Scientist: The target is an HTH merR-type domain-containing protein: MTAGTPLGRIDDDDYPAYTMGRAAEMLGTTPAFLRALGEARLITPLRSEGGHRRYSRYQLRIAARAREMVDQGTAIEAACRIIILEDQLEEAQRINEELRSGGAEASGDSSGSGRPAR

The starting antibody Fv, numbered sequentially along each chain, is: VH: QVQLLESGGKLVKPGGSLRLSCAASGFTFSNSGMIWIRQAPGKGLEWISYINKDGSTTIYADSLMGRFTISRDNAKNSLYLQMNSLRTEDTAVYYCARPEGPSDSDPDVDDYSYHWGQGTLVTVSS VL: DIVMTQSPLSLPVTPGEPASISCRSSQSVTYSGYLKELEWYLQKPGQSPQLLIYLASYRASGVPDRFSGSGSGTDFTLKISRVEAEDAGVYYCMQIFQGPRTFGGGTKVEIK

Computed backbone of the complex, before any changes:
Amino acid sequence: MTAGTPLGRIDDDDYPAYTMGRAAEMLGTTPAFLRALGEARLITPLRSEGGHRRYSRYQLRIAARAREMVDQGTAIEAACRIIILEDQLEEAQRINEELRSGGAEASGDSSGSGRPAR
Amino acid sequence: QVQLLESGGKLVKPGGSLRLSCAASGFTFSNSGMIWIRQAPGKGLEWISYINKDGSTTIYADSLMGRFTISRDNAKNSLYLQMNSLRTEDTAVYYCARPEGPSDSDPDVDDYSYHWGQGTLVTVSS
Amino acid sequence: DIVMTQSPLSLPVTPGEPASISCRSSQSVTYSGYLKELEWYLQKPGQSPQLLIYLASYRASGVPDRFSGSGSGTDFTLKISRVEAEDAGVYYCMQIFQGPRTFGGGTKVEIK
């Protein structure tokens, strides 16, 4: 079994389109589950231009990863921690790949770089 | 109301280049990803390219073989498609499109729709 | 790229009768077992395409409730409960599961 479904290449996943009720319905879960993900700081609803709380498709995919793990027996707090760590690892791997393909002049250093955190 | 207007389509010879533009109004352009889609005469739709809101992420259909470049100018509310090494199979109507923006008039209802331009015709012929 | 296969390619329909259009993907377009990342579009003669259904089963704004979508995994269906003359056109499914997004080949609905 893969360590979770890969995100794949998706487009325009930042737009906050979906209400909490619709998000819960799409995921076969409850608003309480989504709030628990927010309390664990895995997902915080975004705001539309009119100020209404909404989820993006990116956030729905993250919540779906959490739901799948919980359905397989992982405690929700542990699922959230695993997803956060997986995303941080993916970002670290991406940065490492850029440094390697950026050429030999990149010598490991302490200069600040874009920080992972989502 | 959202409006998208493509321009720049014309007759070009194979091997040529052409830049398409899409003028956007009626929404906050800098908050929205944008898409190019094409349709060859008498054929189906083909998704070709996406660019996110700040231009940091671009995605292309593999069939383009690196010949097209999507770009945007958020100060001018404009989306572009630079097409190089054009081939006869690139003959199509090219549409720009925006993914759905939420309606803020009803907080309990999704407002999920896409807006499309009317398209601009590119003909590649010797 | 994910290949989307539609059937039938052409569908003549008598007004008032139901219509059903099938879309099959070469791999699952359901993310993590839950998100059915498929859309349906209608292109009426001489017009730009318009979104009908998003996330497999949700009607876009202004779409009549005679349109419904269903399915999961690799198999999806668009149904029109009572076809009207204005429903004529070419229907496309499109997966949004991964980039590049890909359309089905289209189903032409003709009013007899």

Colleague: All the structures and binding outcomes here are computed rather than measured.

Scientist: What happens with light Ser32Tyr in CDR-L1 and light Arg101Tyr in CDR-L3?

Colleague: That mutant scores far below the starting design, our baseline. Light Ser32 ordinarily rests against target Ala64, and light Arg101 forms a salt bridge with target Asp11. Tyrosine could crowd the first site and lacks the charge for the second, but no reliable binding arrangement emerges to confirm either explanation.

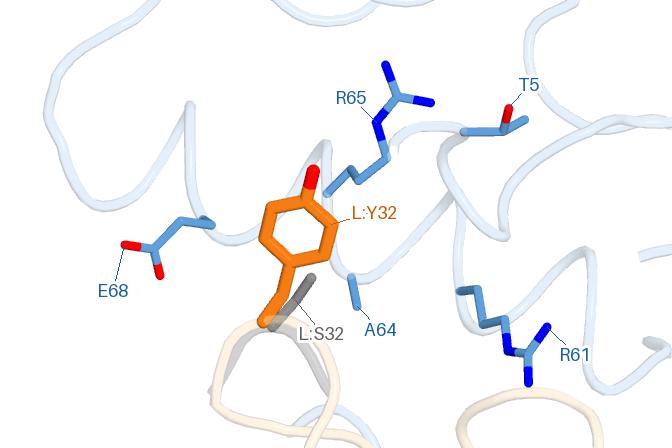
Light Ser32Tyr is shown with the old side chain gray, the new one orange, and target residues including Arg61, Ala64 and Arg65 blue. Each close-up shows one of several predicted models, with close polar atoms joined by dashes; the description keeps to bonds found in a majority of the models.

Scientist: And heavy Tyr50Phe in CDR-H2 with light Glu37Asn in CDR-L1?

Colleague: Predicted affinity decreases sharply, and the antibody's placement becomes uncertain. In the baseline, heavy Tyr50 hydrogen-bonds to the backbone of target Asp12, while light Glu37 pairs with target Arg57 and Arg61. Losing the hydroxyl, the negative charge or both could be responsible.

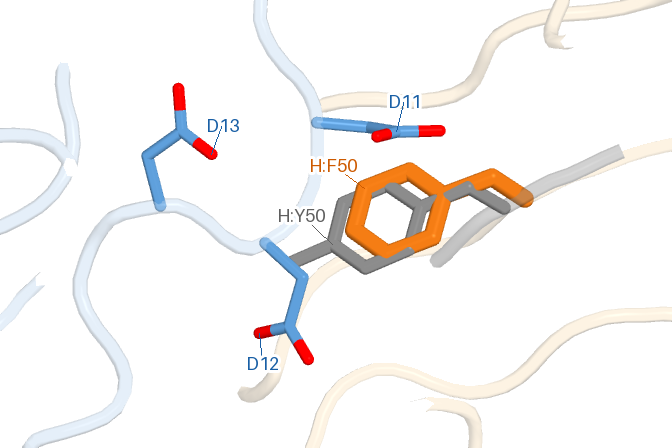
Heavy Tyr50Phe appears beside target Asp11, Asp12 and Asp13.

Scientist: What about heavy Tyr112Ile in CDR-H3?

Colleague: It comes out ahead in the prediction and becomes the baseline. Tyrosine lies against target Tyr18, whereas isoleucine also reaches target Ala17, suggesting that a compact hydrophobic side chain fits better. Nearby, the backbone of heavy Val109 gains a hydrogen bond to target Arg54, though heavy Asp110 loses one to the backbone of target Thr19.

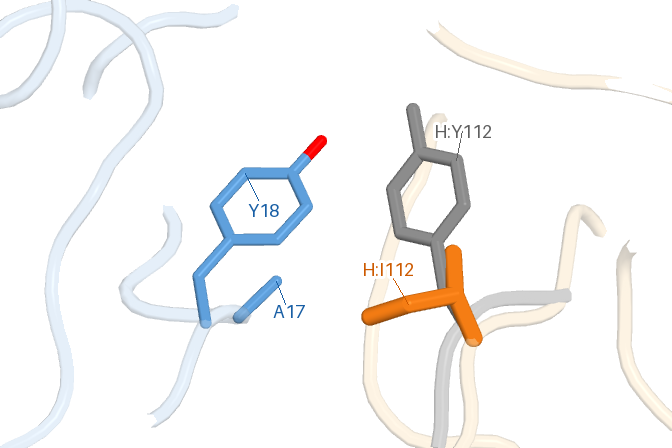
Heavy Tyr112Ile is drawn with target Ala17 and Tyr18.

Scientist: How does heavy Lys53Ser in CDR-H2 fare with light Ile96Ala in CDR-L3?

Colleague: The pair is predicted to destabilize the complex greatly. Heavy Ser53 hydrogen-bonds to target Asp14, where lysine only packs, but light Ala96 gives up isoleucine's packing and backbone hydrogen bond with target Arg57. The antibody also shifts, and heavy Tyr50 loses its packing against target Asp11. Alanine may leave too much empty space.

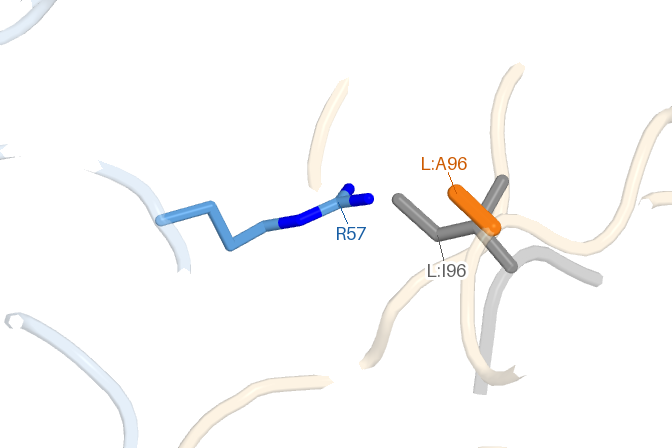
Light Ile96Ala is shown next to target Arg57.

Scientist: Suppose we combine heavy Asp110Tyr in CDR-H3 and light Leu35Asn in CDR-L1?

Colleague: The modelled interaction gets much weaker, with no dependable structure to inspect. Heavy Asp110 normally makes a salt bridge with target Arg22, and light Leu35 nestles among target Leu27, Leu60 and Arg61. Removing that charge and putting a polar amide among leucines are both plausible costs.

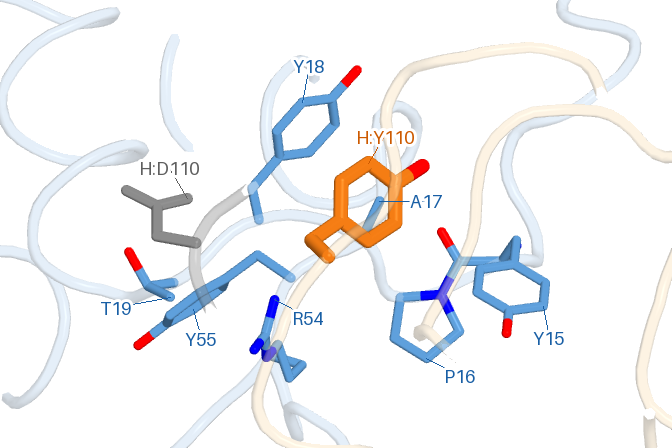
Heavy Asp110Tyr is overlaid on the baseline's pose, near target Tyr18, Thr19 and Arg54.

Scientist: What does heavy Val109Thr do in CDR-H3?

Colleague: Predicted affinity is essentially unchanged, so the baseline stays. Both residues hydrogen-bond to target Arg54 through their backbone, which probably explains why a similarly shaped polar side chain is tolerated.

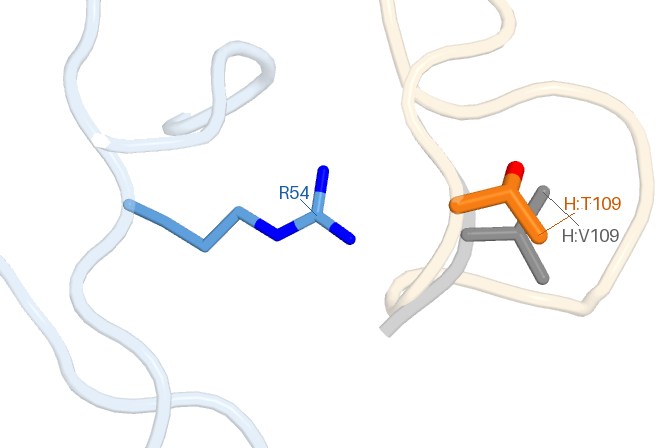
Heavy Val109Thr appears with target Arg54.

Scientist: And heavy Asp108Thr in CDR-H3 with light Tyr58His in CDR-L2?

Colleague: This mutant scores about level with the baseline and is not kept. Heavy Thr108 loses aspartate's hydrogen bond to target Ser48 and only grazes target His52. Light His58 still lies against target Met26 but trades target Arg22 for Glu25. Either these contacts matter little or the effects cancel.

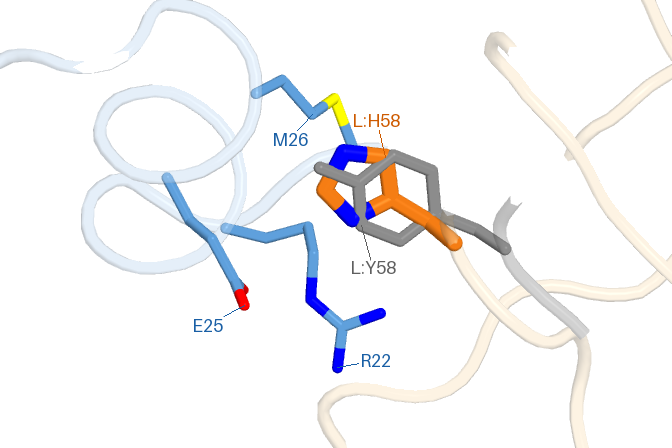
Light Tyr58His is drawn beside target Arg22, Glu25 and Met26.

Scientist: What about light Leu35Asp with light Gln98Asp in CDR-L3?

Colleague: It comes out far behind in the prediction and cannot be placed reliably. Light Gln98 only brushes target Arg9 in the baseline, so suspicion falls on putting a charge where light Leu35 meets the target's leucines. That fits the asparagine mutant too, although neither isolates this position.

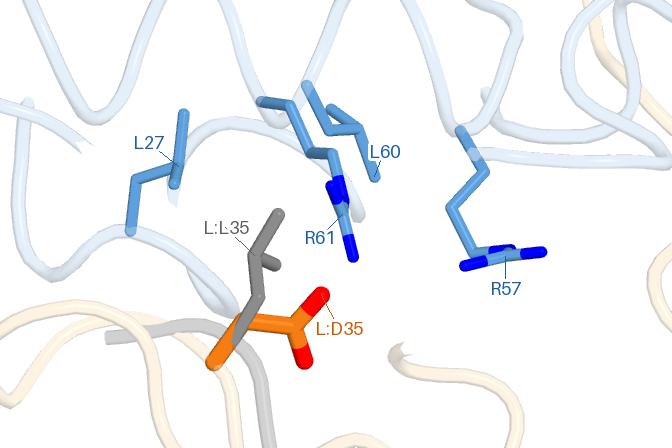
Light Leu35Asp is superimposed on the baseline's pose, among target Leu27, Arg57, Leu60 and Arg61.

Scientist: How do heavy Glu100Gly and heavy Asp108His, both in CDR-H3, compare?

Colleague: Together they are predicted to stabilize the complex, and both enter the baseline. Glycine removes a negative charge near target Asp12 and hardly meets target Tyr15. Histidine makes no lasting contact, giving up target Ser48 and His52, while heavy Asp110 regains its bond to the backbone of target Thr19. Relief of repulsion is a reasonable inference, but the substitutions' contributions cannot be separated.

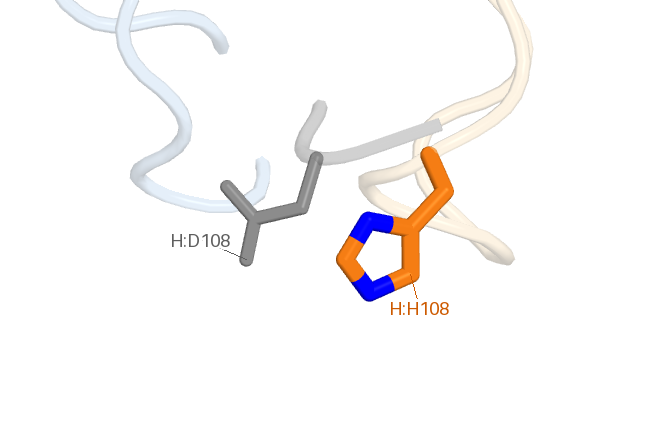
Heavy Asp108His is shown with the old binder laid onto the new pose and no target residue close enough to draw.

Scientist: What follows from light Tyr54Trp in the framework and light Gln98Arg?

Colleague: Predicted affinity decreases, so neither is kept. Tryptophan preserves packing against target Tyr18 and Met26 and touches target Arg22, but loses tyrosine's hydrogen bond to that arginine. Light Arg98 brings a positive charge to the fringe of target Arg9, where glutamine has no persistent contact. Either change might contribute.

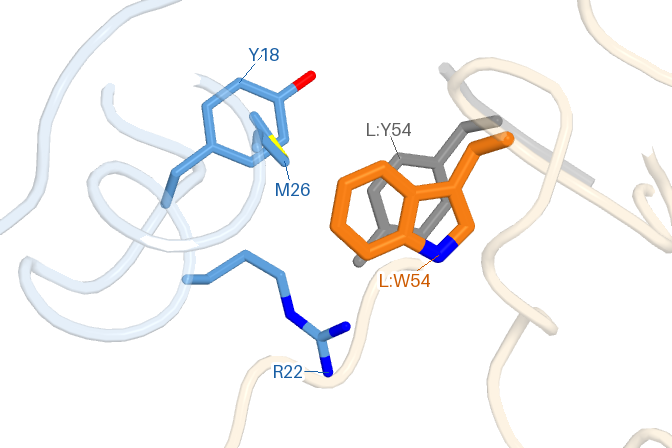
Light Tyr54Trp appears with target Tyr18, Arg22 and Met26.

Scientist: And light Ile96Gln with light Arg101His?

Colleague: The mutant scores far below the baseline, and its binding arrangement is unresolved. Glutamine replaces a hydrophobic side chain lying against target Arg57, and histidine, being mostly neutral, is unlikely to preserve the salt bridge to target Asp11.

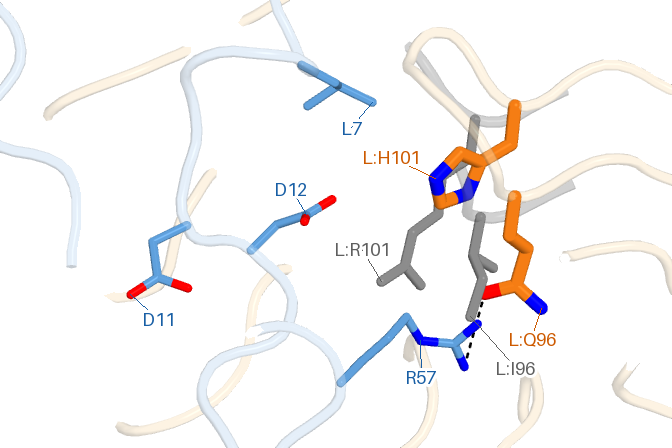
Light Ile96Gln and Arg101His are drawn with target Leu7, Asp11, Asp12 and Arg57.

Scientist: What about heavy Ser103Trp in CDR-H3 with light Ser32Leu?

Colleague: The modelled interaction stays about as strong, and the baseline stands. Heavy position 103 exchanges a glancing contact with target Arg54 for one with Tyr15. Light Leu32 keeps target Ala64 and adds Arg65. There seems to be room for these larger side chains, but no net reward.

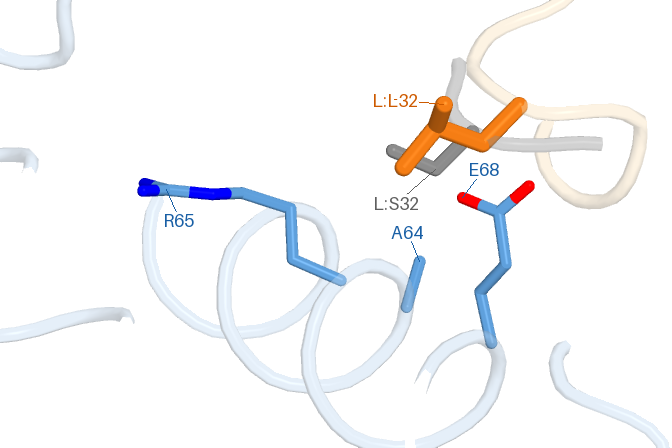
Light Ser32Leu is shown beside target Ala64, Arg65 and Glu68.

Scientist: How does heavy Gly100Tyr fare with heavy Pro102Ser, also in CDR-H3?

Colleague: Predicted affinity increases, making this the baseline. Unlike glycine, tyrosine spreads across target Asp12, Tyr15 and Ala17, and it avoids the original glutamate's charge. Serine surrenders most of proline's contact with target Tyr15 and Ala17, so the ring may be taking over that surface, though neither substitution appears alone. Heavy Asp111 also gains a salt bridge to target Arg54, while light Tyr54 loses its hydrogen bond to target Arg22.

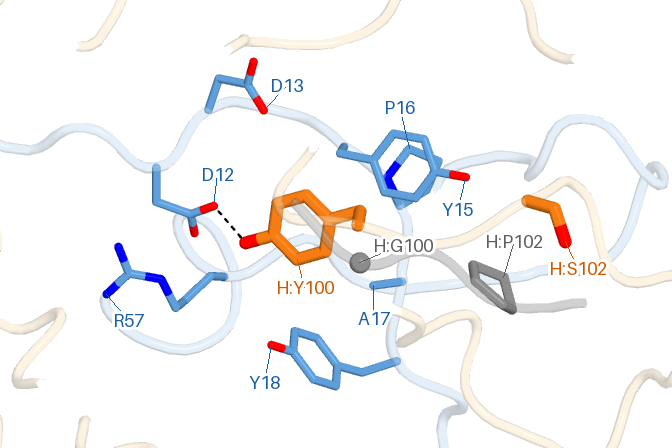
Heavy Gly100Tyr and Pro102Ser appear with target residues including Asp12, Tyr15 and Ala17.

Scientist: And heavy Asp110Glu with light Ile96Phe?

Colleague: The modelled interaction gets much weaker. Glutamate keeps the salt bridge to target Arg22, and phenylalanine still lies against target Arg57, though without the backbone hydrogen bond. Heavy Asp111 loses its links to target Ala17 and Arg54. The larger side chains may disturb the fit, but other contacts form, so this only partly explains the drop.

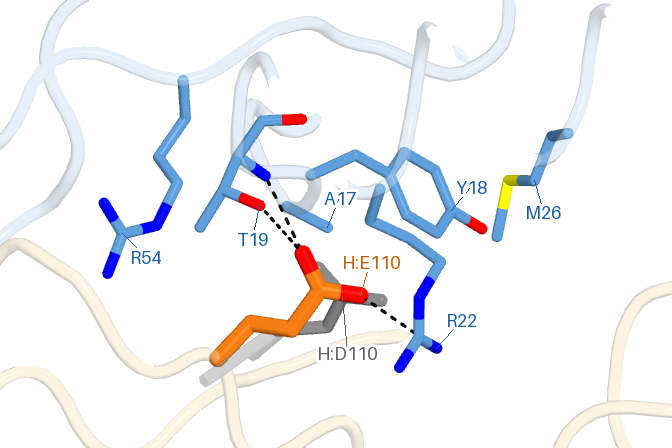
Heavy Asp110Glu is drawn near target Ala17, Thr19, Arg22 and Arg54.

Scientist: Which design is best overall?

Colleague: The one carrying heavy Glu100Tyr, Pro102Ser, Asp108His and Tyr112Ile. It comes out far ahead of the start in the prediction, with moderate confidence in its interface. Its sequence is: VH: QVQLLESGGKLVKPGGSLRLSCAASGFTFSNSGMIWIRQAPGKGLEWISYINKDGSTTIYADSLMGRFTISRDNAKNSLYLQMNSLRTEDTAVYYCARPYGSSDSDPHVDDISYHWGQGTLVTVSS VL: DIVMTQSPLSLPVTPGEPASISCRSSQSVTYSGYLKELEWYLQKPGQSPQLLIYLASYRASGVPDRFSGSGSGTDFTLKISRVEAEDAGVYYCMQIFQGPRTFGGGTKVEIK

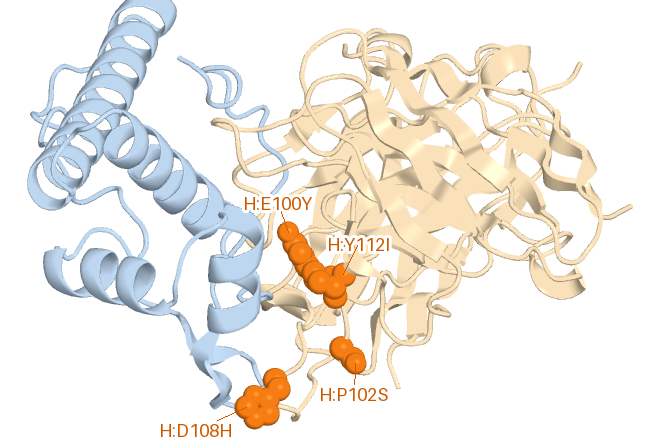
The whole final complex shows the target pale blue, the binder pale orange, and side chains that differ from the start as orange spheres.

Scientist: So what does this target want from a binder?

Colleague: The predictions favor matched charges: light Glu37 facing target Arg57 and Arg61, light Arg101 facing target Asp11, and heavy Asp110 and Asp111 facing target Arg22 and Arg54. They also favor aliphatic side chains, with light Leu35 against target Leu27 and Leu60, light Ile96 against target Arg57, and heavy Ile112 against target Tyr18. At heavy position 100, they favor an uncharged aromatic ring, accompanied by heavy Ser102.

They argue against removing those charge pairs, an acid at heavy position 100, polar residues at light position 35, and changing the size or polarity of light Ile96. Only heavy Ile112 has its predicted benefit isolated, so the rest is inferred from contacts and paired substitutions.